The starting design is an antibody Fv directed at a RapZ C-terminal domain-containing protein from Actinomycetes. Every structure here, and every rise, fall or lack of change in binding, is a computational estimate rather than a measurement.

Target: MITIISFGYGHADPPAADAVYDLRPYRDPHIDPRLRHMTARDAEVQARVLATPGIEELIAAAVRDALAADRPTVIATGCTGGRHRAPVTAQTIATRLQDAGITVTLMHRDLDKPVIQR

Starting design: VH: EVQLVESGGGLVQPGGSLRLSCAASGFYFSIYVMNWVRQAPGKGLEWVSYISSYEGYIYYADSVKGRFTISRDNAKNSLYLQMNSLRAEDTAVYYCARPPLPGIIRPNDDNQNYWGQGTLVTVSS VL: DIVMTQSPLSLPVTPGEPASISCRSSQSLVRGDDINSLDWYLQKPGQSPQLLIYLASDRVSGVPDRFSGSGSGTDFTLKISRVEAEDVGVYYCMQGFEGSTFGQGTRLEIK

Backbone model:
């Protein structure tokens, strides 16, 4: 069983986890004003995040590591606001693990919180 | 054990072509971005090209753009550099390299950078 | 391409003493989250390059803690708190913000 928690560094410290995948090194969709008030629930945000150079490789590494785990594992994905990069990444990892027959609990800690000024 | 082994270097005349290969082993090649980097004799390092894991993003240094083509074959764990219209200033040792993936934080992380031994390309009349 | 300028280009050091290498970029390397796309490499004599520091300050696993990176925007520094004989080689900074560009290299030698 895998638990995946998305979060925003700007809201609180990272949750307790066995591994953290920090999305802040990857381009921030928040720069686009149209996406600023959208969230990971919106298909346009999902598409923009998944088209970001390097994110597919990070997701693939997280999935590979989770599939190799031999005990219950908690992983966390983080970005500044917890509304775009981290929850899209967490959902994509969860979907791939579920497709591989893994039981996944997915939680988005900060998805519904206010936009963080940058 | 992670290994990167370049091949295909040699002597070629200006205007000629060469194709470099890099054989990867000891890791899941298909999930990593890959680089070509070169070093002219007695000179510093020069980045040449970058390719994402699924060829979705490809970048070239201005000095090689339009003449060099990076590609990969994930089924064969191989990285390639097709070099056309070669010039004397392309003379260098060519390395393939695997950069680490940014943002992975866990105990005993082995997400490291690896380089091959390099293959020499000499462009001379 | 972004130009990377290192100083000094030659750095003789007495063993046990500190060393400092500067790197300046022609434009800011900061992404939207104050993350700087600046890496430091060491090429020891007769060897392929090895990565020491990425994202300006993150040490690669297995790199001794006497190596540290700092800086932001256009000005970056690599420090070695106590130089050892095994630290001899050429140090390169590299920007990963847009494409990649190496600095000219700094040759560290034991005097």
């Amino acid at each position: 069983m895998i638990t995946i928690i998305s979060f925003g560094y700007g809201h609180a410290d990272p949750p307790a986890a066995d591994a953290v995948y920090d999305l802040r090194p990857y381009r921030d969709p928040h720069i686009d004003p149209r996406l600023r008030h959208m969230t990971a629930r919106d298909a346009e945000v999902q598409a923009r995040v998944l088209a970001t150079p390097g994110i597919e490789e990070l997701i693939a590494a997280a999935v590979r590591d989770a599939l190799a785990a031999d005990r219950p594992t908690v992983i966390a994905t983080g970005c500044t606001g917890g509304r775009h990069r981290a929850p899209v990444t967490a959902q994509t990892i969860a979907t791939r693990l579920q497709d591989a027959g893994i039981t996944v609990t997915l939680m988005h800690r900060d998805l519904d919180k206010p936009v963080i000024q940058r | 054990e992670v290994q990167l082994v370049e091949s295909g270097g040699g002597l070629v005349q200006p205007g000629g072509s060469l194709r470099l290969s890099c054989a990867a082993s000891g890791f899941y090649f298909s999930i990593y971005v890959m680089n070509w980097v070169r070093q002219a004799p007695g000179k510093g390092l020069e980045w040449v090209s970058y390719i994402s894991s699924y060829e979705g993003y490809i970048y070239y240094a201005d000095s090689v753009k339009g003449r060099f083509t990076i590609s990969r074959d994930n089924a064969k764990n191989s990285l390639y550099l097709q070099m056309n219209s070669l010039r004397a200033e392309d003379t260098a040792v060519y390395y393939c390299a695997r950069p680490p993936l940014p943002g992975i934080i866990r105990p005993n992380d082995d997400n490291q950078n690896y380089w091959g031994q390099g293959t020499l390309v000499t462009v001379s009349s | 391409d972004i130009v990377m300028t290192q100083s000094p280009l030659s750095l003789p050091v007495t063993p046990g003493e500190p060393a400092s290498i500067s790197c300046r970029s022609s434009q800011s390397l900061v992404r939207g989250d104050d993350i700087n796309s600046l890496d430091w490499y060491l090429q020891k004599p007769g060897q392929s390059p090895q990565l020491l520091i990425y994202l300006a300050s993150d040490r690669v696993s297995g790199v001794p803690d006497r190596f540290s990176g700092s800086g932001s925007g256009t000005d970056f520094t690599l420090k070695i708190s106590r130089v050892e004989a095994e630290d001899v080689g050429v140090y390169y900074c590299m920007q990963g913000f847009e494409g990649s560009t190496f600095g000219q290299g700094t040759r560290l030698e034991i005097k």

Residues are numbered sequentially along each chain. Heavy-chain CDR-H3 lies along the target's A19–D22 strand, pairing backbone to backbone with V20 and D22. CDR-H1 and CDR-H2 cover the target helix bearing E56, E57 and R64, while light-chain CDR-L1 meets the target's R24–D28 loop. Each candidate is built on the best design so far, called the working design, and compared with it.

## Candidate 1: heavy-chain V33M

Heavy-chain V33, in CDR-H1, rests against target E57. For binding to the target, V33M is predicted to be beneficial, and it enters the working design.

The methionine only grazes target P53, G54 and E57, so the gain may be indirect. Heavy-chain L101 now reaches target L58, and light-chain R31 moves away from the like-charged target R27 to hydrogen bond with the P25 backbone.

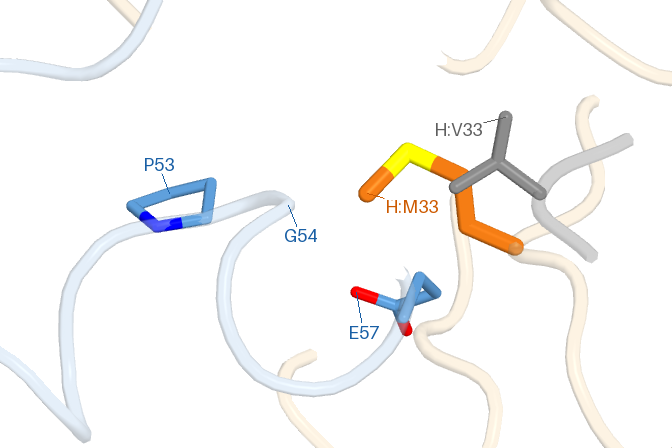
Heavy-chain V33M beside target P53, G54 and E57, with the old side chain gray, the new one orange and target residues blue. The close-ups each come from a single predicted structure, whose polar contacts are dashed; a bond that most other predictions lack is treated as absent in the text.

## Candidate 2: heavy-chain Y57L

Heavy-chain Y57, in CDR-H2, lies against target A51. Per the model, Y57L probably leaves recognition of the target intact, and the working design stays as it is.

The leucine contacts target P53 instead. One hydrophobic contact appears to replace another, with no need for an aromatic ring.

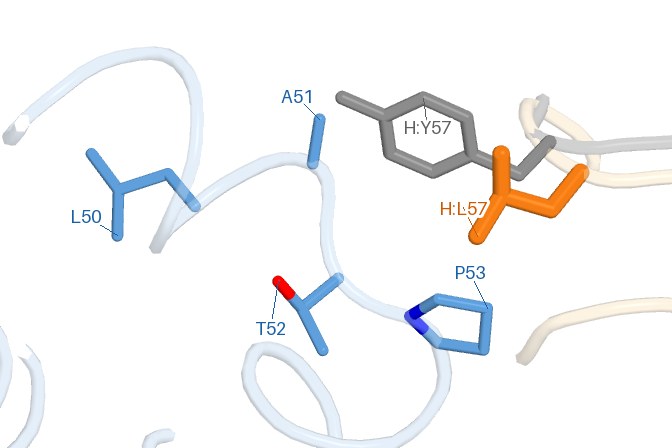
Heavy-chain Y57L with target L50, A51, T52 and P53.

## Candidate 3: heavy-chain S53V and I105L, light-chain G32L

Heavy-chain S53 hydrogen bonds to target E57, and heavy-chain I105 pairs with the target's V20 backbone. Light-chain G32 brushes target R24, D28 and I31. In this binder, the three mutations greatly reduce predicted binding and are discarded.

The candidate has no reliable placement on the target. Valine lacks serine's hydroxyl, leucine favors strands less than isoleucine does, and replacing glycine may strain CDR-L1. Any of these could be responsible.

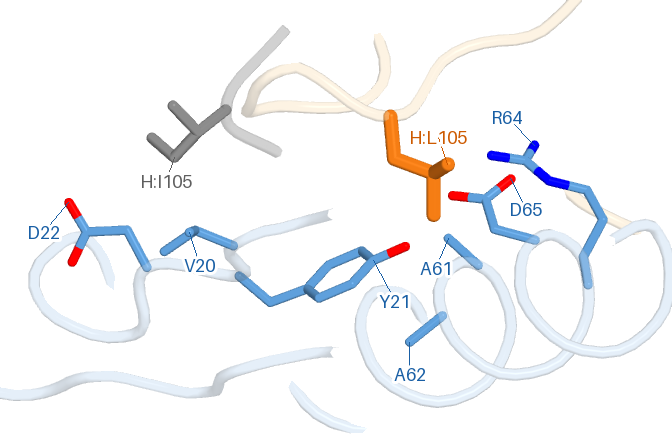
Heavy-chain I105L, laid onto the earlier design's pose, near target V20, Y21, D22 and D65.

## Candidate 4: light-chain S37Y

Light-chain S37, in CDR-L1, has no lasting contact with the target. For binding, S37Y is predicted to be detrimental, and it is not kept.

The tyrosine touches target P25 and hydrogen bonds to its backbone. However, light-chain R31 loses its own bond there and returns toward target R27, while heavy-chain L101 loses target L58. The new contact seems to cost more in these surroundings than it supplies.

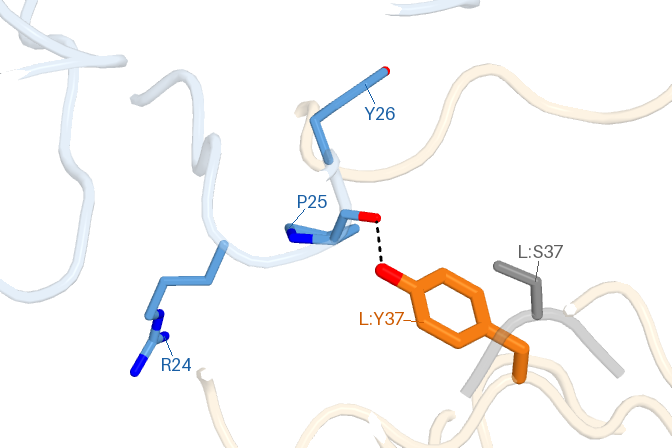
Light-chain S37Y with target R24, P25 and Y26.

## Candidate 5: heavy-chain L101F, G103K and D110E

All three positions lie in CDR-H3. Heavy-chain L101 touches target E57 and L58, G103 pairs with the target's D22 backbone, and D110 forms a salt bridge with target R64. Per the model, the combination probably impairs recognition severely, and it is dropped.

No dependable binding arrangement emerges. Every replacement is larger, which may overcrowd a closely fitted loop, though their effects cannot be separated.

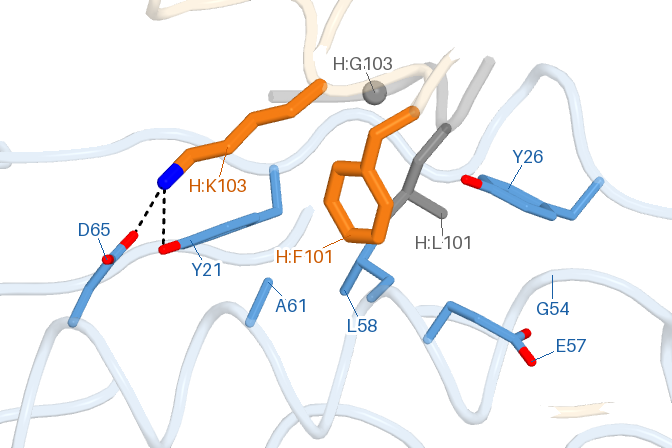
Heavy-chain L101F and G103K among target Y21, Y26, E57 and L58.

## Candidate 6: heavy-chain Y28S, L101F and P102E

Heavy-chain Y28, in CDR-H1, leans on target R64. In CDR-H3, L101 touches target E57 and L58, while P102 sits against target P25 and Y26 and bonds to Y26 through its backbone. In this binder, these mutations sharply reduce predicted binding and are set aside.

The placement is again uncertain. L101F recurs, but the set also removes an aromatic contact and swaps a rigid, nonpolar proline for a charge, so phenylalanine cannot be singled out.

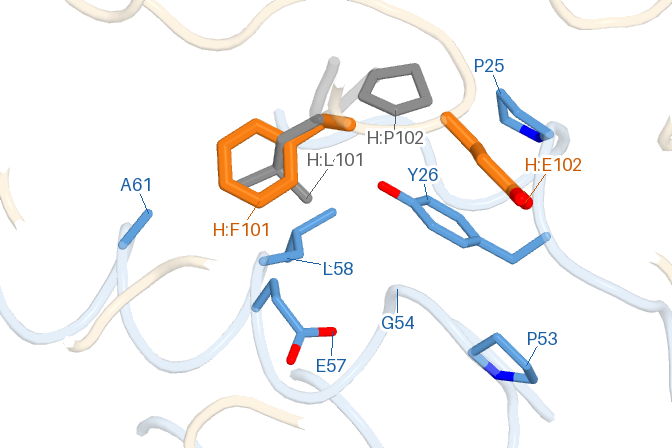
Heavy-chain L101F and P102E near target P25, Y26, E57 and L58.

## Candidate 7: heavy-chain G103L, light-chain R31Y and I35F

Heavy-chain G103 pairs with target D22. Light-chain R31 bonds to the backbone of target P25 and D28, and light-chain I35 touches P25. For binding to the target, the set is predicted to be detrimental, so the working design stands.

The antibody shifts. All three new side chains touch target P25, with the tyrosine also reaching Y26 and R27 and the phenylalanine R24. The old backbone bonds at these positions disappear, suggesting that bulk has displaced more precise interactions.

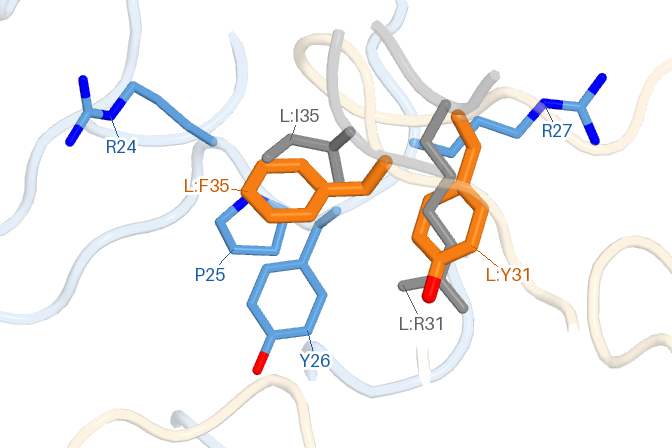
Light-chain R31Y and I35F along target R24, P25, Y26 and R27.

## Candidate 8: heavy-chain Y50R

Heavy-chain Y50, in CDR-H2, makes only glancing contact with target P53. Per the model, Y50R probably impairs recognition severely, and it is rejected.

The arginine finds no steady partner on the target, and heavy-chain I31 and D110 both lose target R64. The tyrosine may therefore support the binding loops, a role that a flexible, charged side chain fills poorly.

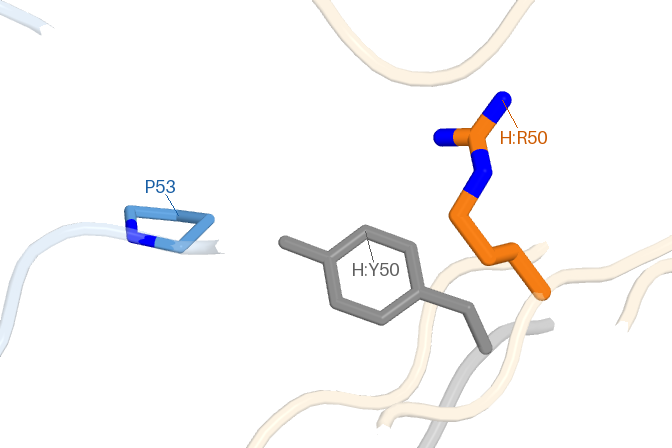
Heavy-chain Y50R near target P53.

## Candidate 9: heavy-chain S30D and Y57L, light-chain R31D

Heavy-chain S30, in CDR-H1, has no steady target contact, and heavy-chain Y57 touches target A51. Light-chain R31 bonds to the backbone of target P25 and D28. In this binder, the combination boosts predicted binding, and all three mutations join the working design.

Light-chain D31 forms a salt bridge with target R27, bonds to the D28 backbone and touches target I31. Heavy-chain L57 and Y59 meet target P53, while heavy-chain D30 stays unengaged. The charge reversal is a plausible source of the gain, since Y57L was neutral alone, but it is not tested separately.

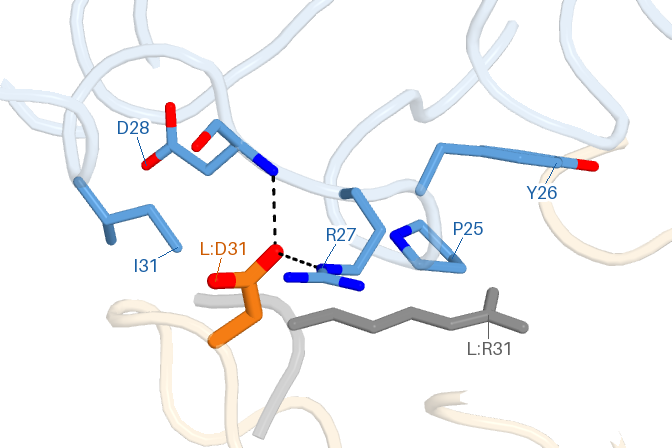
Light-chain R31D with target P25, R27, D28 and I31.

## Candidate 10: heavy-chain Y54N

Heavy-chain Y54, in CDR-H2, lies against target E56. For binding to the target, Y54N is predicted to be beneficial, and it is carried forward.

The asparagine touches the same glutamate, so the contacts do not explain the gain. A small polar side chain may suit this acidic neighbor, or the loop's shape, better than a ring.

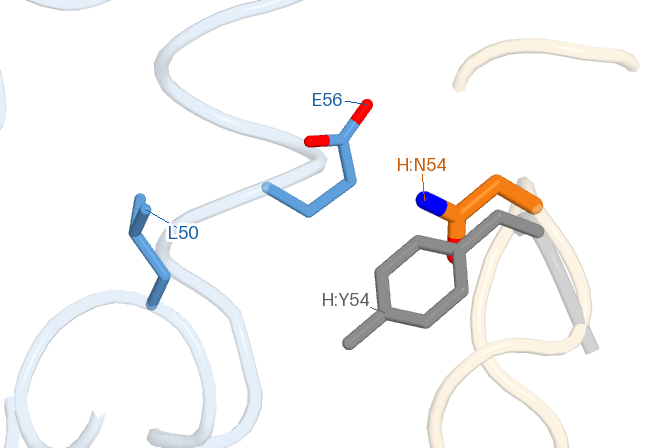
Heavy-chain Y54N with target L50 and E56.

## Candidate 11: light-chain F97Y

Light-chain F97, in CDR-L3, rests on target R27 and bonds to it through its backbone. Per the model, F97Y probably leaves recognition intact, and the working design retains phenylalanine.

The ring still meets target R27, although the backbone bond lapses, as does a salt bridge from light-chain D33 to target R118. The added hydroxyl appears to offer no advantage.

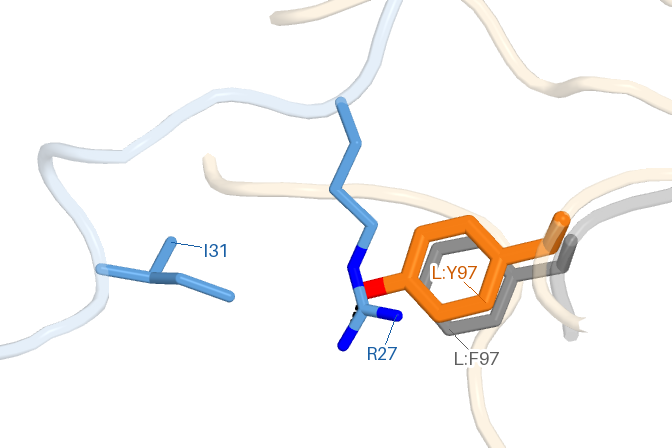
Light-chain F97Y with target R27 and I31.

## Candidate 12: heavy-chain L57V

Heavy-chain L57 now spans target A51 and P53. In this binder, L57V reduces predicted binding, so leucine stays.

The valine touches only target P53, and heavy-chain L101 loses target L58. Leucine also touched only P53 in candidate 2 without penalty, so losing A51 is an incomplete explanation. Valine may be too short to fill the space as leucine or tyrosine does.

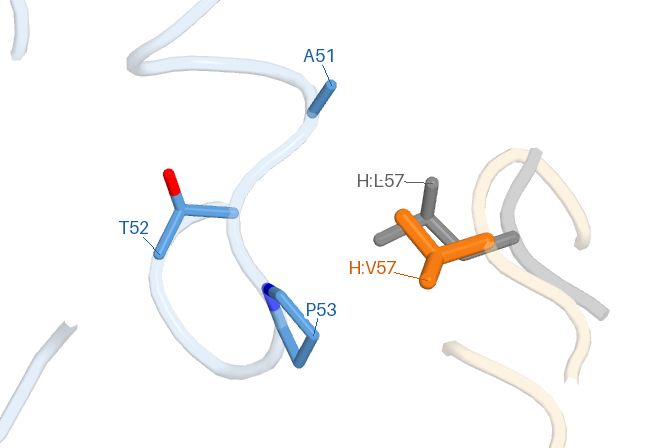
Heavy-chain L57V with target A51, T52 and P53.

## Candidate 13: heavy-chain L101I and D109T, light-chain S37Y

Heavy-chain L101 now contacts target Y26, G54, E57 and L58. Neither heavy-chain D109, in CDR-H3, nor light-chain S37 steadily touches the target. For binding, the combination is predicted to be neutral, and it is not adopted.

The isoleucine keeps target E57 and L58, and the threonine remains unengaged. The tyrosine bonds to the backbone of target P25 and R27, but light-chain I35 loses target R24 and P25. As in candidate 4, new contacts seem to be traded for old ones, here evenly.

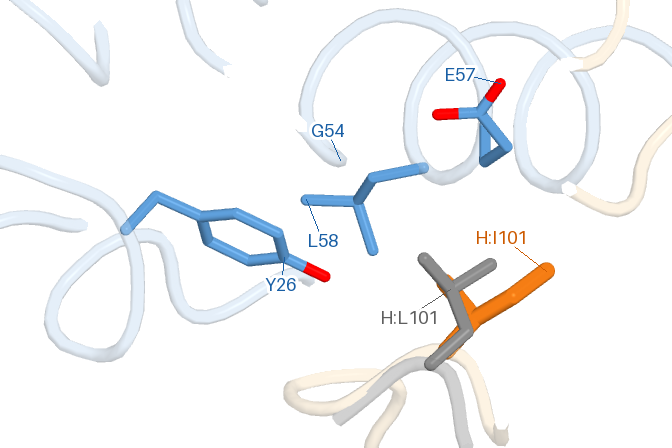
Heavy-chain L101I among target Y26, G54, E57 and L58.

## Candidate 14: heavy-chain I31L, G103H and R106S

Heavy-chain I31, in CDR-H1, covers target A60, A61 and R64. In CDR-H3, G103 pairs with target D22, and R106 forms a salt bridge with target D65. Per the model, these mutations probably impair recognition severely, and none is kept.

The leucine loses target A61, and the serine merely skims R64. The histidine meets target Y26 and L58 but gives up the D22 pairing. Losing both that pairing and the salt bridge plausibly loosens CDR-H3, though no single cause is isolated.

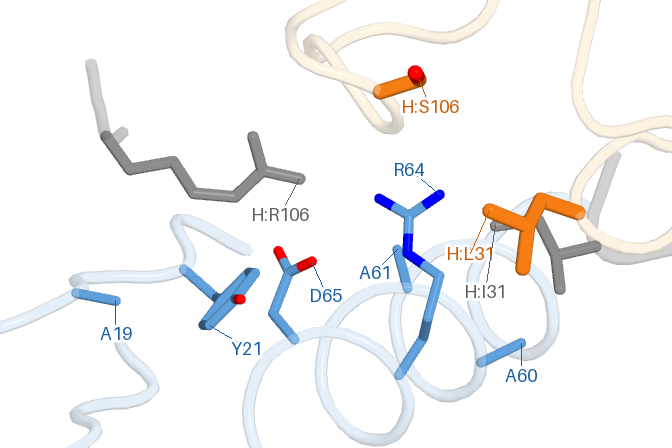
Heavy-chain I31L and R106S near target A60, A61, R64 and D65.

## Candidate 15: heavy-chain L101I

Heavy-chain L101, which contacts target Y26, G54, E57 and L58, is here changed alone. In this binder, L101I does not appreciably alter predicted binding, and leucine is retained.

The isoleucine holds target E57 and L58 while losing Y26 and G54. An aliphatic side chain of this size appears sufficient, whichever way it branches.

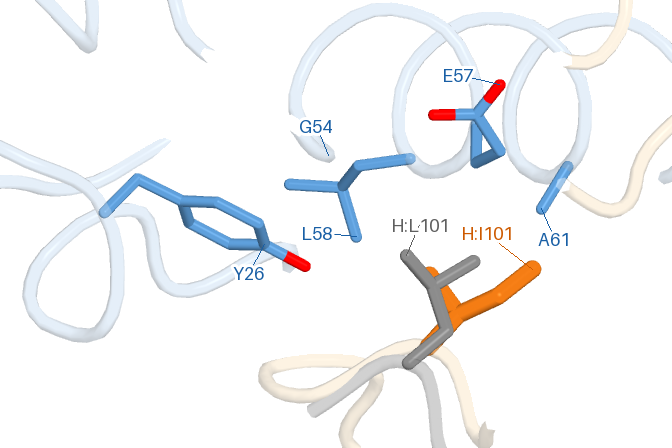
Heavy-chain L101I with target Y26, G54, E57, L58 and A61.

## The resulting design

The best design overall is candidate 10, carrying heavy-chain S30D, V33M, Y54N and Y57L and light-chain R31D. Its predicted binding is far better than that of the starting design, and its interface is modelled with confidence.

Final design: VH: EVQLVESGGGLVQPGGSLRLSCAASGFYFDIYMMNWVRQAPGKGLEWVSYISSNEGLIYYADSVKGRFTISRDNAKNSLYLQMNSLRAEDTAVYYCARPPLPGIIRPNDDNQNYWGQGTLVTVSS VL: DIVMTQSPLSLPVTPGEPASISCRSSQSLVDGDDINSLDWYLQKPGQSPQLLIYLASDRVSGVPDRFSGSGSGTDFTLKISRVEAEDVGVYYCMQGFEGSTFGQGTRLEIK

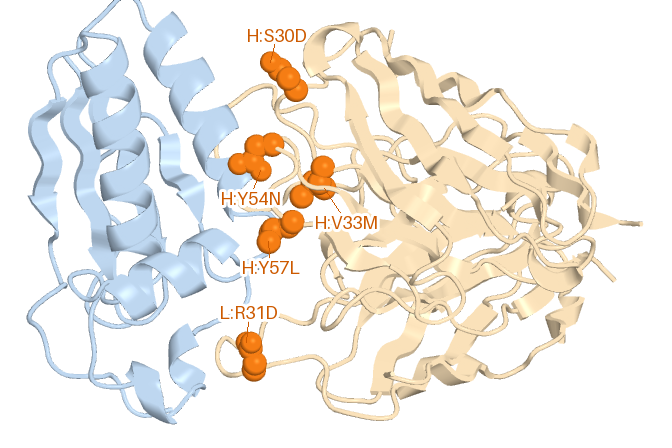
The final complex, with the target pale blue, the binder pale orange and side chains that differ from the start shown as orange spheres.

## What the target wants

The predictions favor a CDR-H3 that follows the target's strand closely. Heavy-chain G103 and I105 pair with target D22 and V20. Heavy-chain P102, I104 and a leucine or isoleucine at 101 cover target P25, Y21, Y26 and L58, and heavy-chain R106 answers target D65.

Along the target's helix and the loop before it, the favored heavy-chain residues are methionine at 33, a hydrogen-bonding serine at 53, asparagine at 54, and leucine or tyrosine at 57. Heavy-chain Y28 and I31 cover target R64. On the light chain, acidic side chains suit the target's arginines: D31 and E98 pair with R27, and D33 with R85 and R118. An aromatic ring at light-chain 97 also meets R27.

The predictions argue against arginine at heavy-chain 50 and valine at heavy-chain 57, and show no benefit from tyrosine at light-chain 37. Every candidate that replaces heavy-chain G103 or puts phenylalanine at heavy-chain 101 also fares worse, although always alongside other mutations. Added bulk is best avoided wherever it displaces backbone pairing or an existing close fit.